A tyrosine on a β-strand of the target, phosphoesterase HXTX from Halobacteriales, marked the site where a 64-residue minibinder laid a strand of its own. All structures and binding effects were predicted computationally, not measured.

Target sequence: MVAKRLATDDHPASVVEARAREVLADQPAVAVRITGVDWFAEPTSGTAPVVYLAVESPGLHDLHRTLCDAFHTVPRLEGEEYTPHVTVARGGDRASGRRLLDRDIEPIEWVVDELAFYDAARVVESGRVSLG

Starting binder: QKFEFNEFDEFDEEDKVLFKENPGIRWYLLVVPKEKYVKPLIRRIKYAALLKGFRVVGIRPRRR

Here is the predicted structure of the unmutated complex.
């Protein structure tokens, strides 16, 4: 689940990480709740539909907004459009997608007290930062 | 279980659009799923989608 995408603006990764750690130093741990299975019938990009686990978290929205004050807000994905979710799958037919949406999921709640820095181009975790 | 799932599971098709529109973006801040029930839930729903013919994100065959 993505909390924020970070622009480097031609700075070294270590500089971007240090800046993010400064922004996050005062941020509390946040409660999150997985609430069900949903889909984006017409995603902004990629193969449709997108099946995902829906997430409710006022605290994660607040955290995201704080990061948008410090880092570039990605159009259509971030800021007011930010929809926390866990992407599961793409494609498939509508009837099969609807059957996935009908699955009964017991809600899961937990406290997020750690974020991971992730190099999206290299697909590797590069570090972690605590919240709270 | 015959499949492994990536705990960082959103870096395929959306990244192409992101890099085109925002070429300076290289880093993500991700939620770490430390809760013991989160990964099994994600895996269960991914497996259900796989069986229904969906392209599942972050999946690969488990080694023996």

The binder's strand paired with target segments around L6 and that tyrosine, Y118. Its first helix lay near target R90, and its second covered V88 and L100.

## Mutant 1: V31R, R55K

With V31R and R55K, predicted binding improved over the starting design, and both changes were kept. Binder V31 had paired with target M1 and touched V112; R31 paired with A116 and leaned on Y118, as the strand slid by one residue. Arginine may have been too long and polar for valine's hydrophobic site. In the loop, K55 retained the backbone bond to target R90 without the close approach of positive charges. Either change could have been responsible.

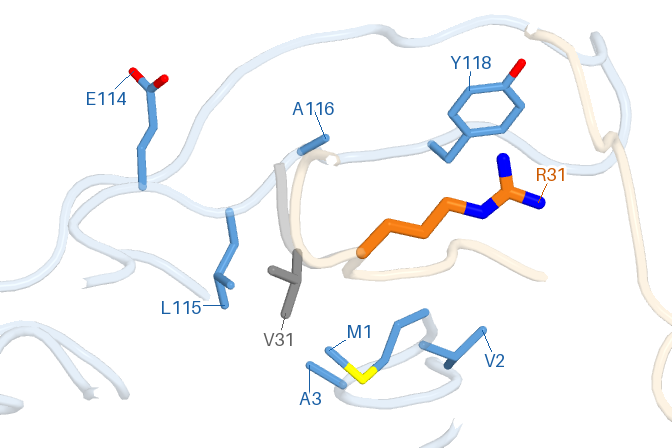
V31R near target M1, A116 and Y118, with the old side chain gray, the new one orange and target residues blue. Here and below, any dashes link polar atoms that lie close in one sampled model; the description keeps to bonds found in a majority of the models.

## Mutant 2: D15V, K52W

Introducing D15V and K52W decreased predicted affinity. In the first helix, valine touched target A120 but forfeited aspartate's salt bridge to R5. In the second, tryptophan removed a positive charge beside target R99 but lost contact with L100. The losses plausibly outweighed any relief from repulsion.

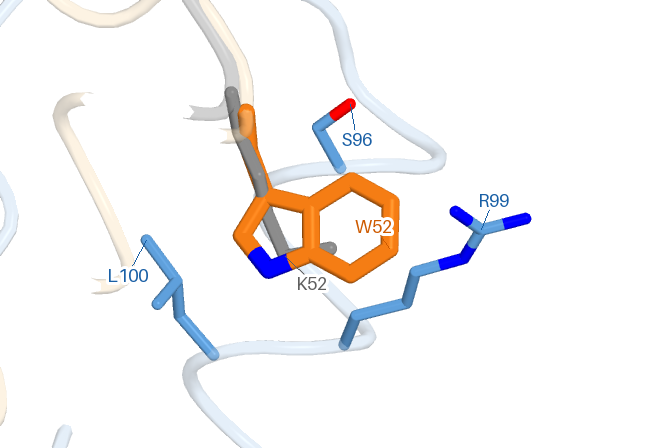
K52W beside target S96, R99 and L100.

## Mutant 3: E14D, L29K

E14D and L29K, placed in the best design so far, shifted modelled binding unfavorably. The shorter acid in the first helix still bridged to target R90. On the strand, K29 remained paired with Y118 but brought a positive charge against target R5, where leucine had rested, a possible source of repulsion.

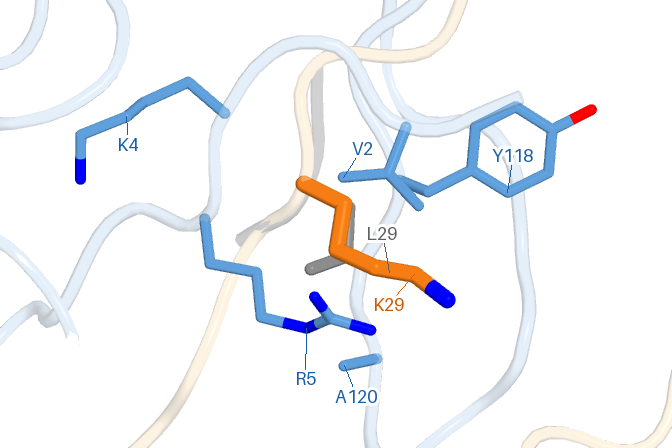
L29K among target V2, R5 and Y118.

## Mutant 4: L29D, A49L

For predicted binding, L29D with A49L was harmful. D29 gained a salt bridge to target R5, and L49 in the second helix reached beyond L100 to V51 and A89. These gains did not explain the decline, although binder F11 also lost contact with target Y118.

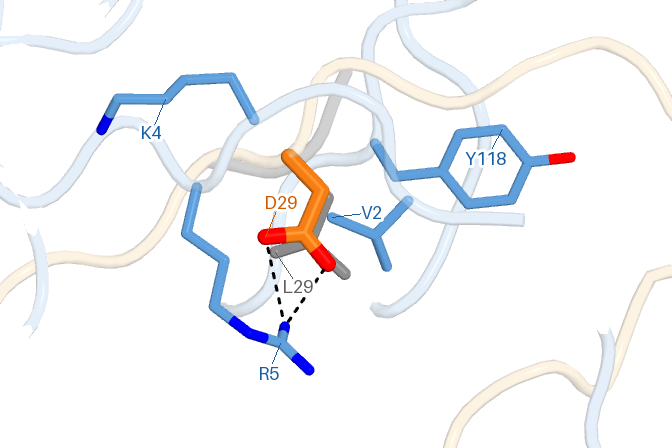
L29D near target R5 and Y118.

## Mutant 5: W27V, L29W

In the modelled complex, the mutant carrying W27V and L29W bound far less favorably than the best design so far. Binder W27 had covered target R5, L6, A7 and V74. Both new residues only grazed the target, their backbone bonds to A120 and Y118 disappeared, and the binder moved. Relocating bulk along the strand apparently disrupted its pairing.

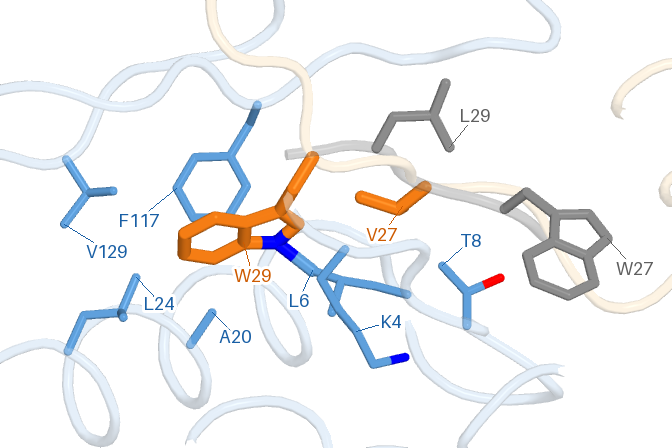
W27V and L29W with target K4, L6, L24 and F117.

## Mutant 6: D12P, K46R

With D12P and K46R, predicted binding deteriorated sharply. Loop residue D12 had hydrogen-bonded to target T87, whereas proline made no lasting contact. In the second helix, R46 scarcely reached V88, against which lysine had packed. Proline might also have distorted the loop, but its effect was not isolated.

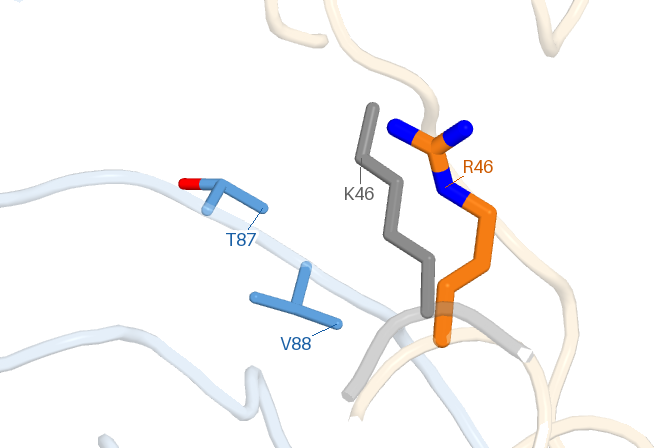
K46R beside target T87 and V88.

## Mutant 7: W27M, R31I

Introducing W27M and R31I greatly decreased predicted affinity. Position 27 switched its backbone partner from target A120 to L6, and position 31 from A116 to M1, with isoleucine settling against L60 and V112. The strand had returned to its starting register, or alignment of paired residues, perhaps drawn by a hydrophobic side chain at 31.

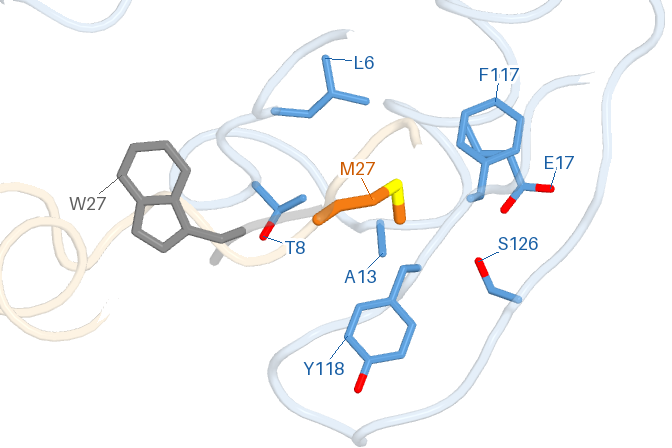
W27M among target L6, A13 and F117.

## Mutant 8: Y28A, R31V

Y28A and R31V moved computed binding in an unfavorable direction. Binder Y28 had nestled among target L6, A13, V16 and F117 and hydrogen-bonded to the backbone of H11 and A13; alanine made only a backbone bond to Y118. V31 returned to M1, again suggesting that a hydrophobic residue there favored the starting register.

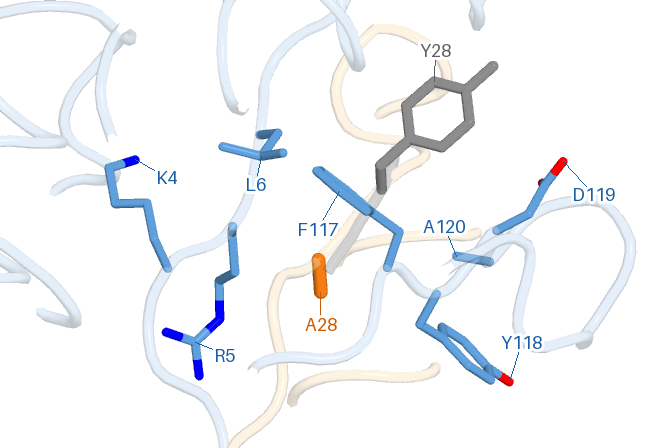
Y28A near target L6, F117 and Y118.

## Mutant 9: F11L, L29Q

For predicted binding, F11L with L29Q was essentially inconsequential, and neither was kept. In the loop, L11 held target A120 and V123 but lost Y118. Q29 gave up packing against R5 while preserving its backbone bond to Y118, suggesting that an uncharged side chain of moderate size could suffice.

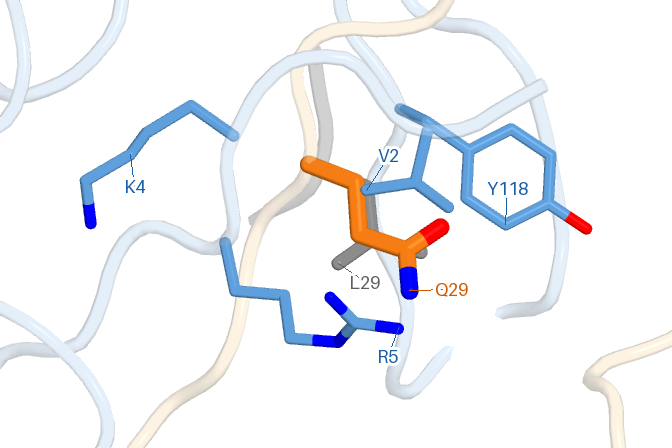
L29Q beside target R5 and Y118.

## Mutant 10: R44L, F54I

The mutant carrying R44L and F54I was modelled to bind about as favorably as the best design so far and was not retained. In the second helix, L44 replaced a like-charge encounter with target R103 by packing against V88, L100 and R103. In the following loop, I54 kept only A89 and S96 from phenylalanine's broad footprint. Gain and loss may have cancelled.

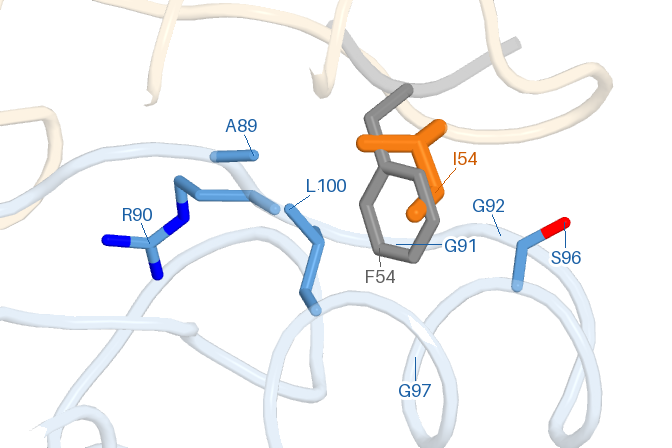
F54I among target A89, G91, S96 and L100.

## Mutant 11: W27H, K46A

With W27H and K46A, predicted binding deteriorated. Histidine preserved the backbone bond to target A120 and contact with A7, but its smaller ring no longer reached R5, L6 or V74. Alanine only brushed V88. Reduced packing at either site could have accounted for the decline.

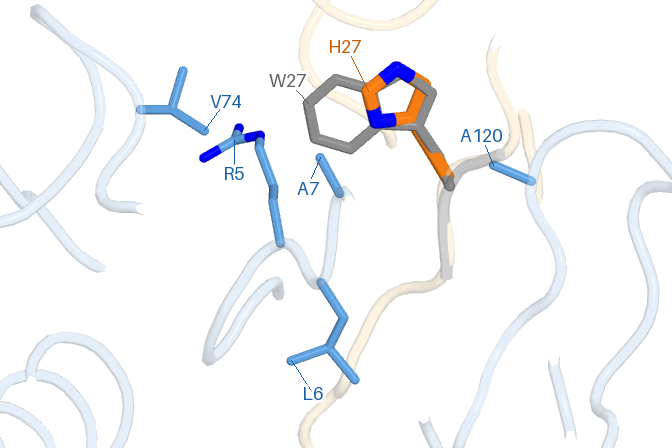
W27H near target R5, A7, V74 and A120.

## Mutant 12: K34Y, Y37S

Introducing K34Y and Y37S increased predicted affinity, and this mutant became the best design so far. Loop residue K34 had lacked a stable partner; tyrosine packed against target M1, V86 and W110 and hydrogen-bonded to the M1 backbone. Position 37, in the second helix, only skimmed I108 before and after. The contacts pointed toward the new aromatic ring, although neither change was tested alone.

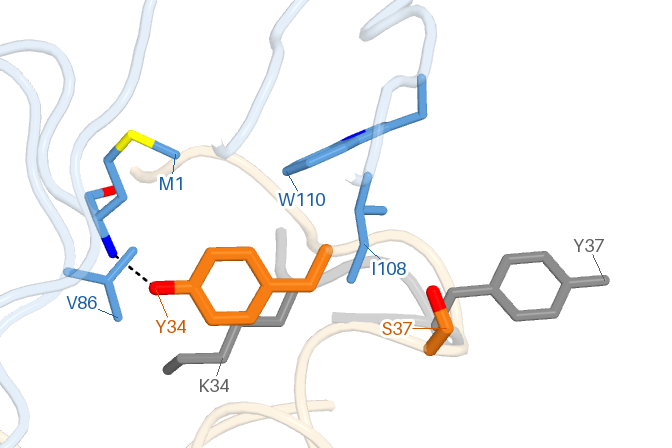
K34Y and Y37S with target M1, V86, I108 and W110.

## Mutant 13: Y28I, V38A

Y28I and V38A, placed in the best design so far, shifted predicted binding unfavorably. I28 stayed paired with target L6 but lost contact with V16 and Y118 and the hydrogen bonds to H11 and A13. In the second helix, A38 kept I108 but no longer reached I34 or W110.

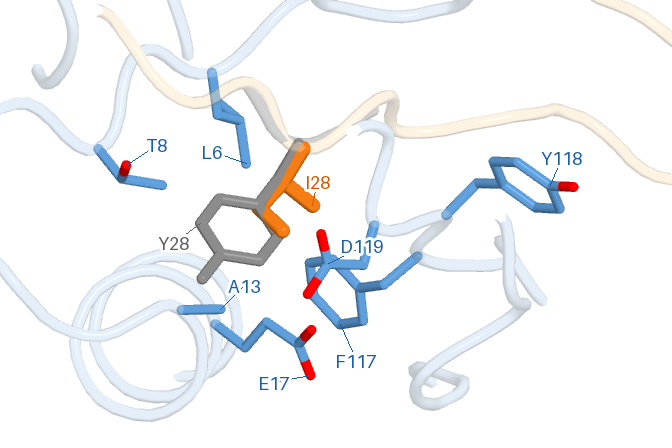
Y28I among target L6, T8, A13 and F117.

## Mutant 14: Y28I, R44E

For computed binding, Y28I with R44E made little difference, and neither was adopted. I28 again lacked tyrosine's hydrogen bonds to target H11 and A13, while E44 turned the like-charge encounter with R103 into a salt bridge. Either that bridge offset a cost of Y28I, or V38A had caused much of the preceding decline.

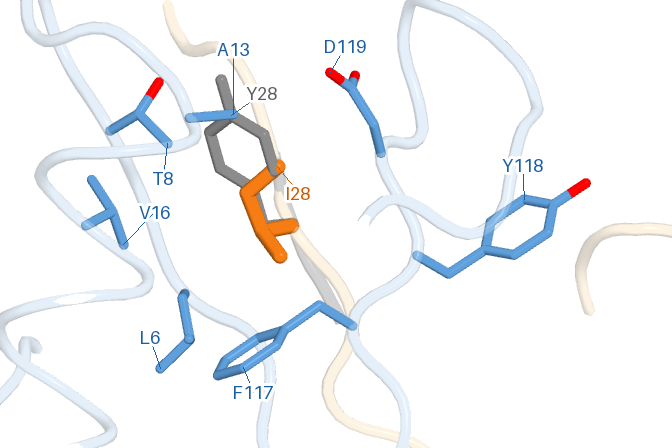
Y28I beside target L6, A13, V16 and F117.

## Mutant 15: E4K, K55E

In the modelled complex, the mutant with E4K and K55E bound about as well as the best design so far, which stayed in place. Loop position 4 made no persistent target contact with either charge. Position 55 held target R90 through its backbone, which probably explained its tolerance of charge reversal.

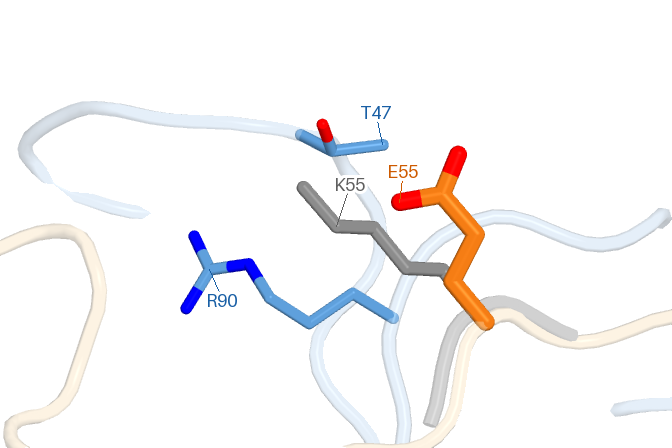
K55E near target T47 and R90.

## Mutant 16: L30K, R31D

With L30K and R31D, predicted binding deteriorated severely. Binder L30 had paired with target A3 and K4, its side chain among L6, L67, L115 and F117. K30 paired with M1 instead, and D31 lost the backbone bond to A116. The cost of burying lysine in that hydrophobic pocket may have displaced the strand.

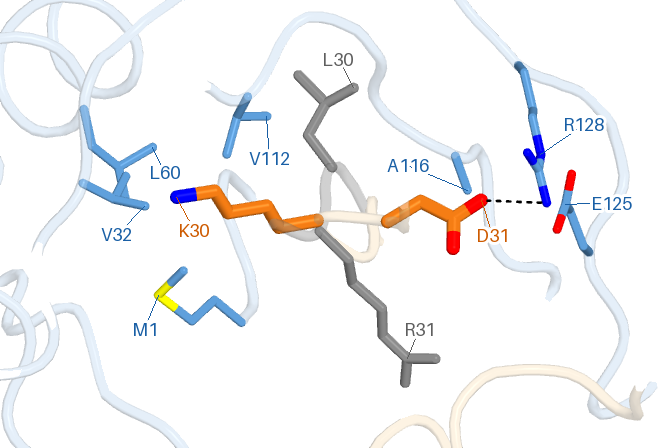
L30K and R31D, with the old binder laid onto the new pose, near target M1, V112 and A116.

## The final design and the target's preferences

The best design overall was mutant 12, which carried V31R, K34Y, Y37S and R55K and was predicted to bind far better than the start, with a confidently modelled interface.

Final binder: QKFEFNEFDEFDEEDKVLFKENPGIRWYLLRVPYEKSVKPLIRRIKYAALLKGFKVVGIRPRRR

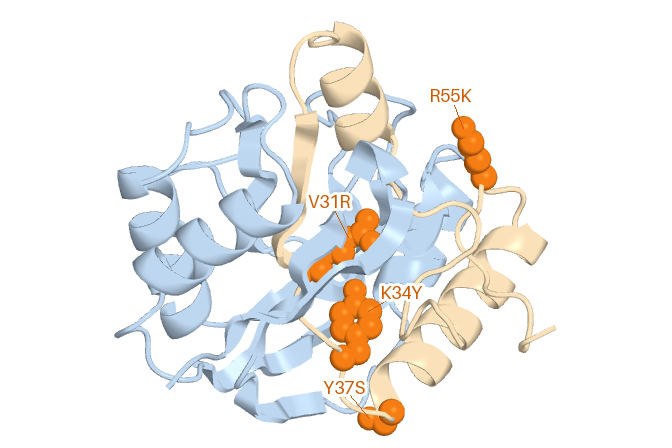
The final complex, with the target pale blue, the binder pale orange and side chains that differ from the start as orange spheres.

The predictions favored a binder strand, residues 26 to 31, paired with the target along both edges. Its preferred form had large aromatics at 27 and 28, an uncharged, medium-sized residue at 29, leucine in the hydrophobic pocket at 30, and arginine rather than valine or isoleucine at 31. Around it, they favored tyrosine at 34 against target W110, acids at 12 to 15 facing T87, R90 and R5, and side chains at 38 and 46 long enough to reach W110 and V88. Binder positions 4, 44 and 55 appeared more permissive.

The changes to avoid were smaller residues at 27, charge at 29 or 30, proline at 12, and anything that displaced the strand from its final register. Because changes were always made in pairs, each single-position preference remained an inference.